The target is a DUF3781 domain-containing protein from Flavobacteriales.

Target sequence: MKNYKKELIDKIGYTELVYGRIKKKLTLDFTNDKIEELILAIISETDEHDFIKTGKNIYITDNIRNIRLTINSYTNRIITADKLNKIKNAKNKQIS

Starting binder sequence: MKEKLKKEYKSIKKRYKKIKKIAGSKELLKQAGEDTSEGGLYVLISDAMVFMEQAKKYGDEYPELKDLYEKAKKIYNELKSYEEYINQ

Folding the sequences together gives this model.
Amino acid sequence: MKNYKKELIDKIGYTELVYGRIKKKLTLDFTNDKIEELILAIISETDEHDFIKTGKNIYITDNIRNIRLTINSYTNRIITADKLNKIKNAKNKQIS
Amino acid sequence: MKEKLKKEYKSIKKRYKKIKKIAGSKELLKQAGEDTSEGGLYVLISDAMVFMEQAKKYGDEYPELKDLYEKAKKIYNELKSYEEYINQ
Repeated sequence: MKNYKKELIDKIGYTELVYGRIKKKLTLDFTNDKIEELILAIISETDEHDFIKTGKNIYITDNIRNIRLTINSYTNRIITADKLNKIKNAKNKQIS
Repeated sequence: MKEKLKKEYKSIKKRYKKIKKIAGSKELLKQAGEDTSEGGLYVLISDAMVFMEQAKKYGDEYPELKDLYEKAKKIYNELKSYEEYINQ
């Protein structure tokens, strides 16, 4: 159980395109290093039993930050990150 | 190894064709960018890149993989252009 989280933290990889993708999808003006710090924090702070493996992908949902990570389980490279809809009255949310 | 990579290329090509069919619609491409399943844009970009790395690694040993590398590279570049399009 804990081995999988430790393995991800040790081996998580980033391609050159993923930083821009993450910045755009999360609406962050972060350096690449700060993006990596955020990703590692999400992995570390999310209970491993909440990691969901589907097909080739691992999904890690951080309900505190309202972020979901999508990671390739074969290479341990992050594919993308997405904002969750954290507002129950999100019907009025048409804006970033 | 060669047969495994050939099977992976066929999967990538099939998934690419599905995305290509909707590439004329920015809205449908945005939906594909939000799709984190096998049919998703970013998952496919990732899989194509990994395939190219493997095909290049074994291409000297299996010349057929050099051809598949070049084909996958074209798919990868096209998928990257779709990402650019939906992000401006």

All structures and outcomes below are computed predictions, untested by experiment.

## Mutant 1

Basically, pairing Thr36Phe with Tyr42Phe pushes predicted binding downward. In the starting binder, loop residue Thr36 makes backbone hydrogen bonds with target Asn57 and Tyr59, while Tyr42 in helix 3 rests against target Arg21, Lys25 and Thr80. The mutant cannot be placed reliably on the target, so either the bulkier loop or the missing tyrosine hydroxyl could be responsible. The starting design remains the incumbent.

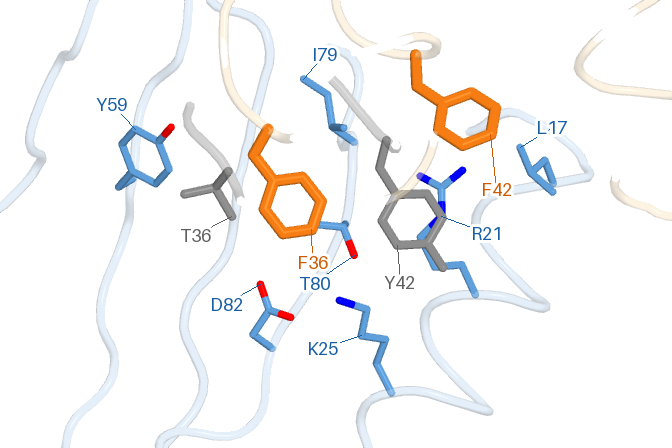
Thr36Phe and Tyr42Phe, with old side chains gray, new ones orange, and target residues including Arg21, Tyr59 and Thr80 blue. In every panel, a dashed line is a polar contact in that particular model; a bond that most other predictions lack is treated as absent in the text.

## Mutant 2

The thing to know about Val43Arg with Glu53Arg is that the pair weakens the modelled interaction. Binder Val43 only grazes target Asn57 and Ile79, but Glu53, further along helix 3, forms a salt bridge with target Arg77. No dependable binding geometry emerges, though replacing that attraction with repulsion is a plausible cost.

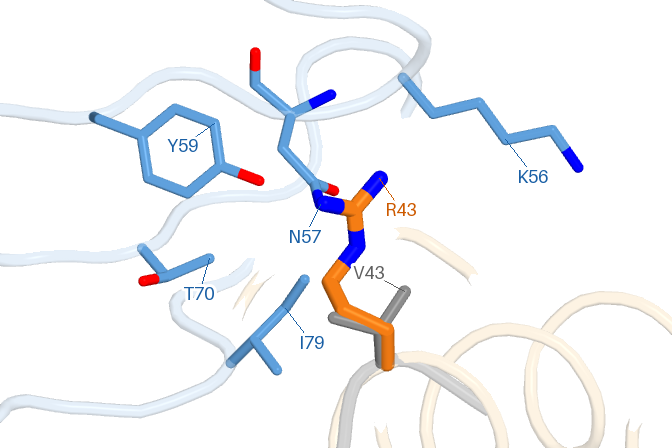
Val43Arg, overlaid on the incumbent's pose, near target Asn57, Tyr59 and Ile79.

## Mutant 3

The Glu8Gln and Val50Ala mutant's predicted grip on the target is looser than the incumbent's. Glutamine removes the charge that binder Glu8, in helix 1, pairs with target Lys56. Alanine shortens a helix 3 side chain that only just reaches target Thr75 and Arg77. The mutant's placement is uncertain, and the two effects cannot be separated.

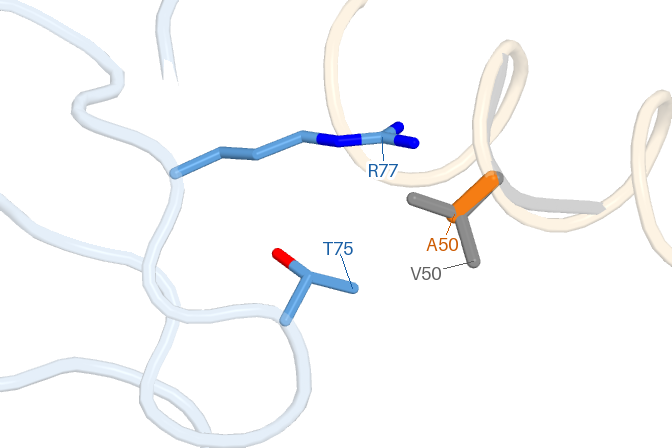
Val50Ala, overlaid on the incumbent's pose, near target Thr75 and Arg77.

## Mutant 4

Two mutations are made to the binder: Asp47Tyr and Glu53Val. The predicted outcome for binding is a decline. Both original helix 3 residues form salt bridges, Asp47 with target Lys56 and Glu53 with target Arg77. Neutral replacements cannot keep these, and the modelled complex is too uncertain to show whether anything takes their place.

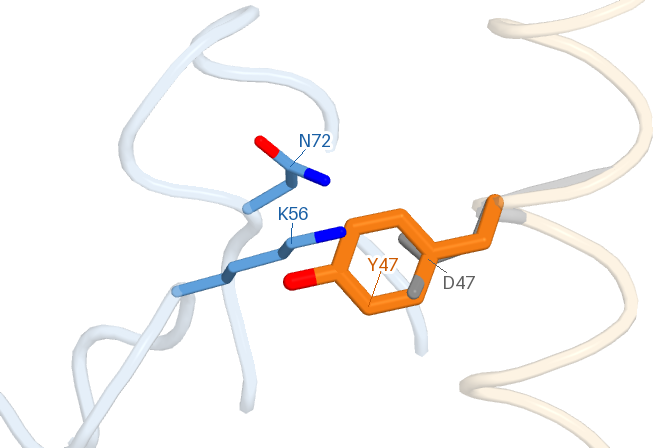
Asp47Tyr, overlaid on the incumbent's pose, near target Lys56 and Asn72.

## Mutant 5

Once Glu34Tyr and Glu53Arg are introduced, the design is expected to bind more weakly. Binder Glu34, in helix 2, lightly contacts target Lys25 and Arg68, and the reversal at position 53 again sacrifices the bridge to target Arg77. The new contacts are unresolved, but losing acids probably suits this basic surface poorly.

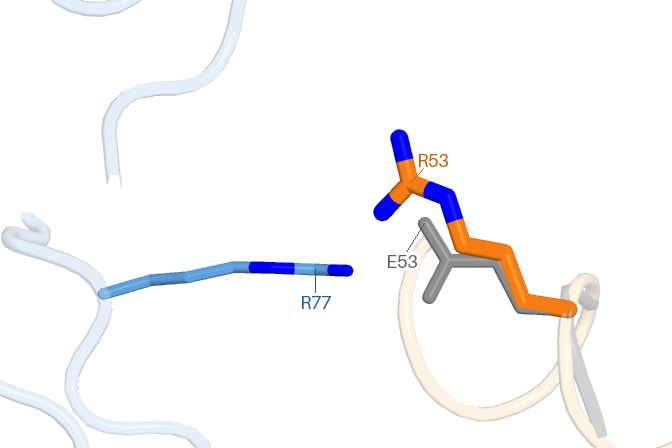
Glu53Arg, overlaid on the incumbent's pose, beside target Arg77.

## Mutant 6

Together, Tyr42His and Asp47Glu push computed binding downward. Histidine offers target Arg21, Lys25 and Thr80 a smaller ring, while glutamate lengthens the side chain that pairs with target Lys56. Both mutations are fairly conservative, yet no trustworthy arrangement results, so contacts do not explain the decline.

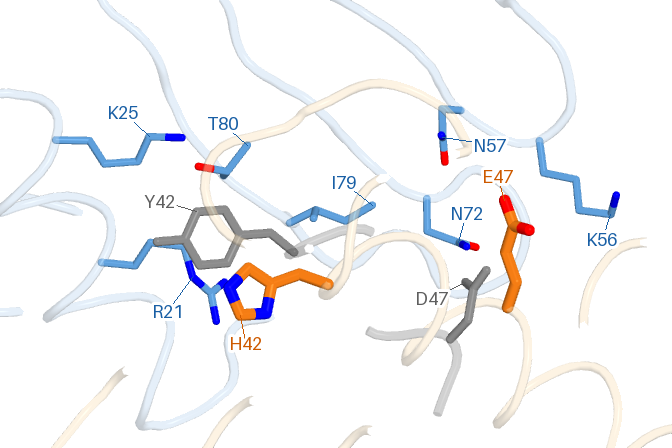
Tyr42His and Asp47Glu near target Arg21, Lys25, Lys56 and Thr80.

## Mutant 7

The main finding for Glu34Asp with Ser46Asp is that the pair greatly strengthens the predicted interaction. The shorter binder Asp34 forms a salt bridge with target Lys25, despite lying near the like charge of target Asp82. In helix 3, Asp46 keeps serine's packing against target Ile79 and adds a hydrogen bond to target Asn72.

Elsewhere, binder Thr36 gains a hydrogen bond to target Arg68, and binder Tyr42 loses its packing against target Lys25. Carboxylates well placed to meet an amine and an amide probably account for the gain, though neither mutation is tested alone. This mutant becomes the incumbent.

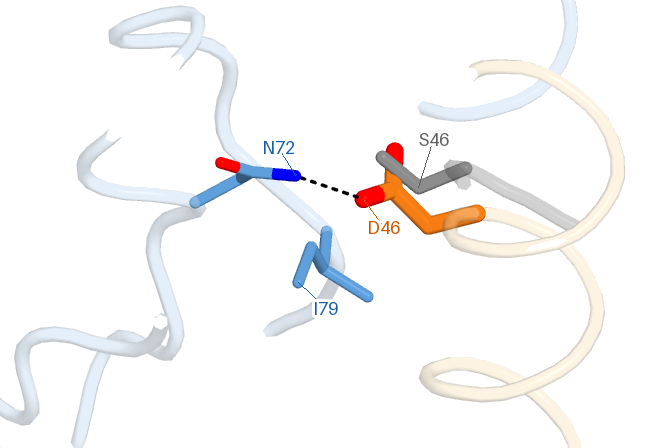
Ser46Asp beside target Asn72 and Ile79.

## Mutant 8

With Glu8Gln and Glu83Leu, the modelled grip is far looser than the new incumbent's. Binder Glu8 now only brushes target Lys56, whereas Glu83 in helix 4 forms a salt bridge with target Arg21. Losing that bridge is a plausible cause, but the mutant has no reliable pose against which to check this.

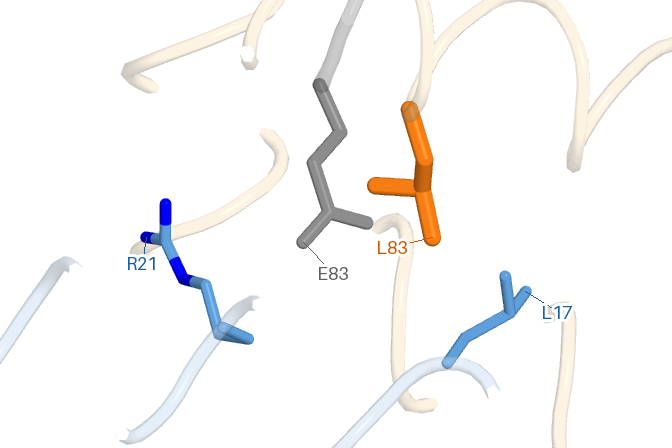
Glu83Leu near target Leu17 and Arg21.

## Mutant 9

The binder receives Glu8Phe and Tyr42Ser, and the outcome for predicted binding is a steep decline. Phe8 trades a marginal contact with target Lys56 for no lasting partner. Ser42 still meets target Arg21 and Thr80, but offers much less surface than an aromatic ring. Binder Asp34 also loses its bridge to target Lys25 and its proximity to target Asp82, suggesting that the disturbance spreads beyond the mutated sites.

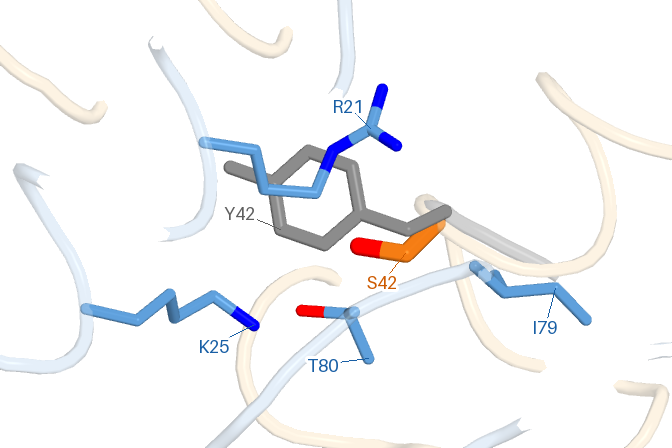
Tyr42Ser among target Arg21, Lys25, Ile79 and Thr80.

## Mutant 10

Once Asp34Lys and Glu38Pro are introduced, the design becomes a weaker binder in the model. Binder Lys34 only skims target Lys25, the aspartate's former salt bridge partner, and loop position 38 has no persistent contact before or after. Binder Tyr42 regains its packing against target Lys25, apparently too little to offset the lost bridge or any strain from proline.

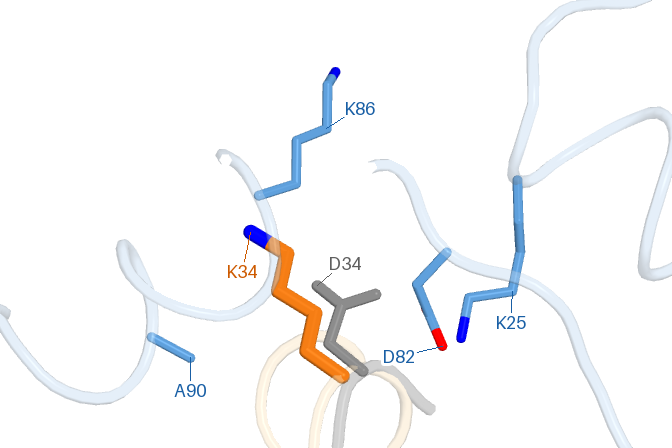
Asp34Lys near target Lys25, Asp82 and Lys86.

## Mutant 11

Combining Asp34Arg with Met49Glu pushes predicted binding sharply downward. Binder Arg34 gives up the salt bridge and makes only glancing contact with target Lys25, Arg68 and Asp82, although binder Tyr42 again settles against that lysine. In helix 3, Glu49 replaces methionine's packing against target Thr15 with faint contact to target Thr15 and Arg77. Neither new charge forms a salt bridge, which probably leaves the losses uncompensated.

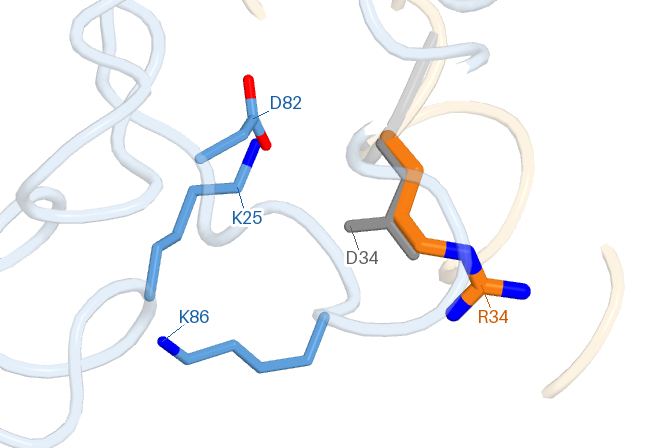
Asp34Arg near target Lys25, Asp82 and Lys86.

## Mutant 12

The point to note about Gly33Asp with Tyr42Trp is that the pair greatly weakens the computed interaction. In helix 2, position 33 switches its backbone hydrogen bond from target Lys25 to target Arg21, with which it also forms a salt bridge. Binder Trp42 keeps contact with target Arg21, exchanges target Thr80 for Leu17 and Ile79, and hydrogen bonds to that isoleucine's backbone.

Binder Thr36 rearranges its hydrogen bonds around target Asn57 and Tyr59 and loses the one to target Arg68, while binder Val50 gains packing against target Thr75. With so much gained, the contacts do not readily explain the result.

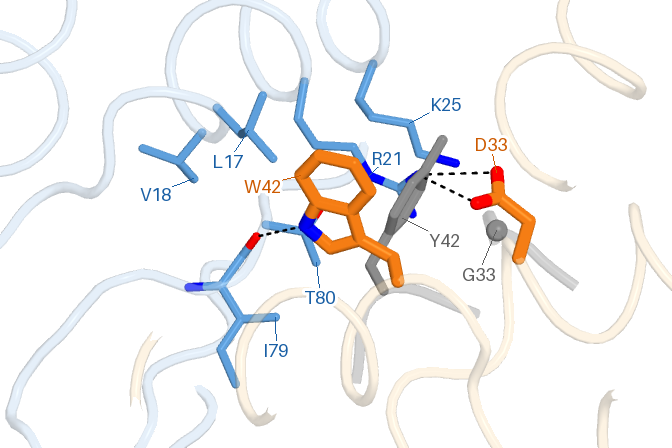
Tyr42Trp and Gly33Asp among target Leu17, Arg21, Lys25 and Ile79.

## Mutant 13

The Tyr42Gln and Glu83Asp mutant's expected grip is much looser than the incumbent's. Both original residues engage target Arg21, the tyrosine by packing and the glutamate by charge. The model finds no convincing placement, but removing the ring while shortening the acid may deprive that arginine of both kinds of support.

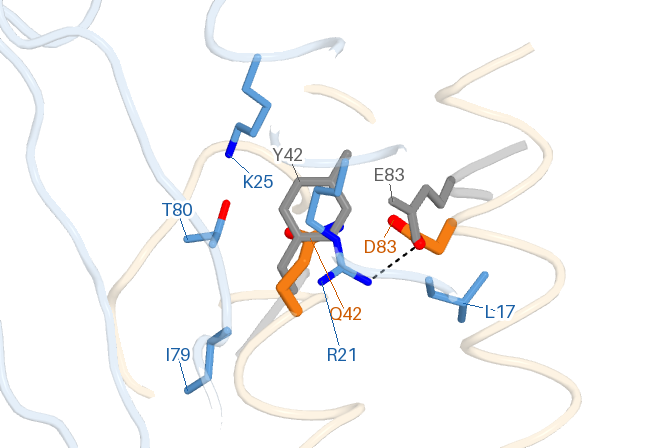
Tyr42Gln and Glu83Asp near target Leu17, Arg21 and Thr80.

## Mutant 14

Tyr42Gln and Asp46Tyr are made in the binder, and the predicted outcome is a large decline in binding. The mutations remove the ring lying against target Arg21 and Thr80 and the carboxylate bonded to target Asn72. A tyrosine might also crowd target Ile79, although the complex is too poorly defined to tell.

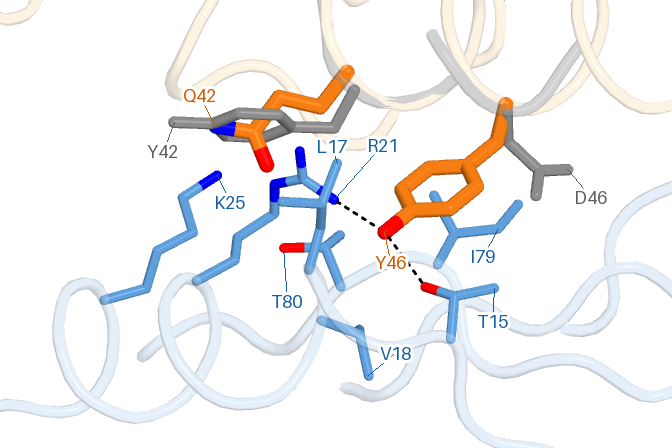
Asp46Tyr and Tyr42Gln near target Thr15, Arg21, Ile79 and Thr80.

## Mutant 15

Once Asp47Leu and Lys80Glu are introduced, the design is predicted to bind more weakly. Binder Leu47 loses the salt bridge to target Lys56 and finds no stable substitute. In helix 4, where Lys80 lies against target Leu17, Glu80 instead forms a salt bridge with target Arg21. The binder also shifts on the target, so the cost may lie in the overall fit.

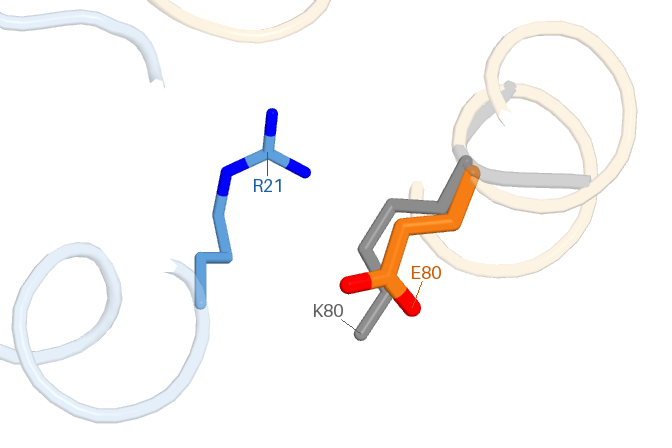
Lys80Glu beside target Arg21, with the incumbent overlaid on the mutant's pose.

## Mutant 16

In short, Ser37Pro with Tyr42Val pushes modelled binding far downward. Loop position 37 remains in slight contact with target Tyr59, and binder Val42 still reaches target Arg21 and Thr80. Binder Val50 gains packing against target Thr75, but binder Thr36 loses its backbone hydrogen bond to target Tyr59, and binder Asp34 parts from target Lys25 and Asp82. The resemblance to the Tyr42Ser mutant suggests that a large residue at position 42 helps hold the Asp34 bridge in place.

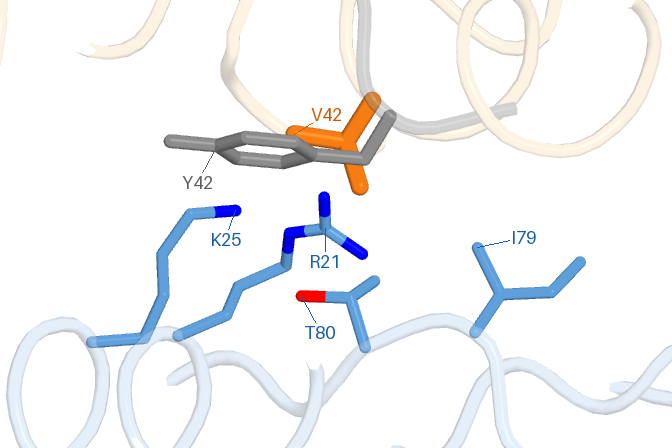
Tyr42Val among target Arg21, Lys25, Ile79 and Thr80.

## Mutant 17

The thing to know about Thr36Pro with Asp47Tyr is that the pair strengthens the predicted interaction. Binder Pro36 keeps the backbone hydrogen bond to target Tyr59 and replaces threonine's hydrogen bond to target Arg68 with packing against both residues. Binder Tyr47 gives up the salt bridge to target Lys56, lying against that lysine instead and hydrogen bonding to target Asn57.

Binder Glu38 gains a hydrogen bond to the backbone of target Lys56, and binder Val43 and Val50 close onto target Ile79 and Thr75, respectively. A stiffer loop and broader packing may explain the gain. Asp47Tyr also appears in the unfavorable mutant 4, so its partner mutation or background probably matters. This mutant becomes the incumbent.

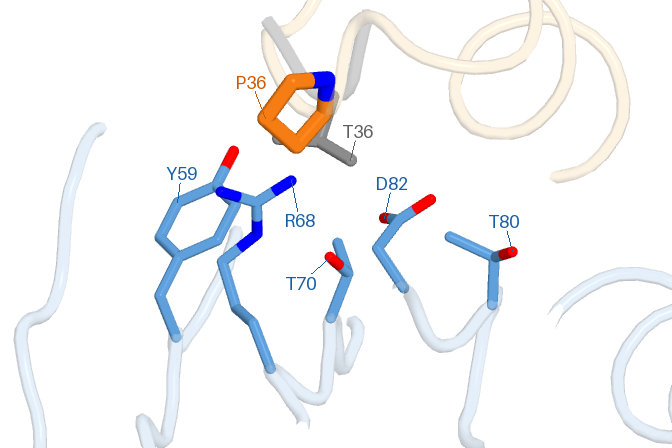
Thr36Pro near target Tyr59, Arg68 and Thr70.

## Mutant 18

The Glu38Ile and Glu83Leu mutant's computed grip is far looser than the incumbent's. Binder Ile38 loses the hydrogen bond to the backbone of target Lys56, and binder Leu83 scarcely reaches target Arg21, the former salt bridge partner. Binder Tyr42 recovers its packing against target Lys25, but this seemingly cannot replace the polar links that the hydrocarbon side chains give up.

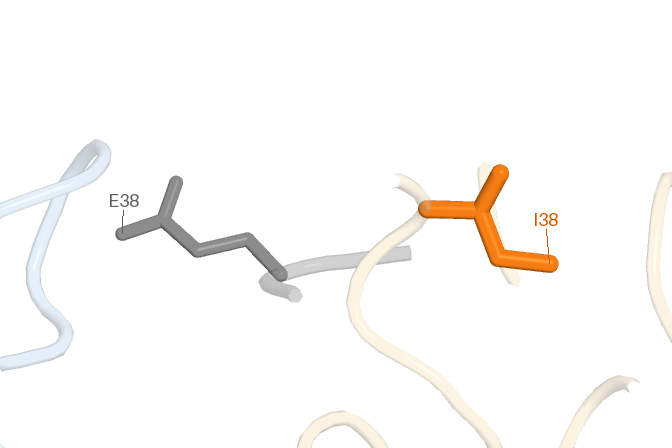
Glu38Ile, with the incumbent overlaid on the mutant's pose and no target residue near enough to draw.

## Final design and target preferences

The best design is mutant 17, which carries Glu34Asp, Thr36Pro, Ser46Asp and Asp47Tyr. It is predicted to bind far better than the starting design, and its interface is modelled with confidence.

Final binder sequence: MKEKLKKEYKSIKKRYKKIKKIAGSKELLKQAGDDPSEGGLYVLIDYAMVFMEQAKKYGDEYPELKDLYEKAKKIYNELKSYEEYINQ

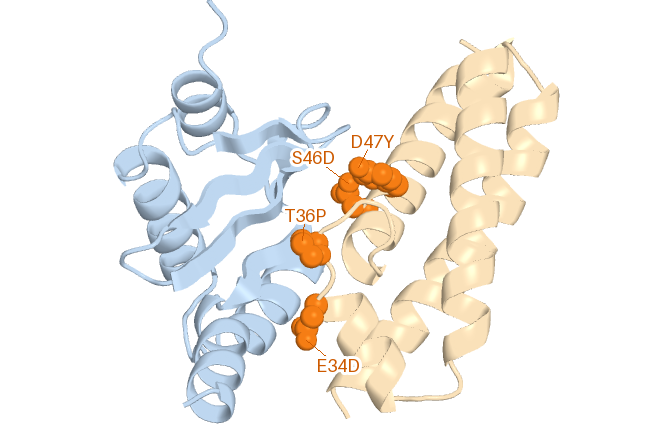
The final complex, with the target pale blue, the binder pale orange and side chains that differ from the start as orange spheres.

The predictions favor acidic binder residues facing the target's basic ones: Asp34 at target Lys25, Glu53 at target Arg77, Glu83 at target Arg21 and, less consistently, Glu8 at target Lys56. They also favor hydrogen bond acceptors at binder positions 46 and 38, facing target Asn72 and the target Lys56 backbone.

For packing, the preferred binder residues are Tyr42 against target Arg21 and Thr80, Met49 against target Thr15, and the combination of Pro36 against target Tyr59 and Arg68 with Tyr47 against target Lys56.

Because every mutant pairs two mutations, these individual preferences are inferences. Within that limit, the predictions argue against positive charge at binder positions 34 and 53, against shortening or neutralizing Glu83, and against replacing Tyr42, even with another aromatic residue.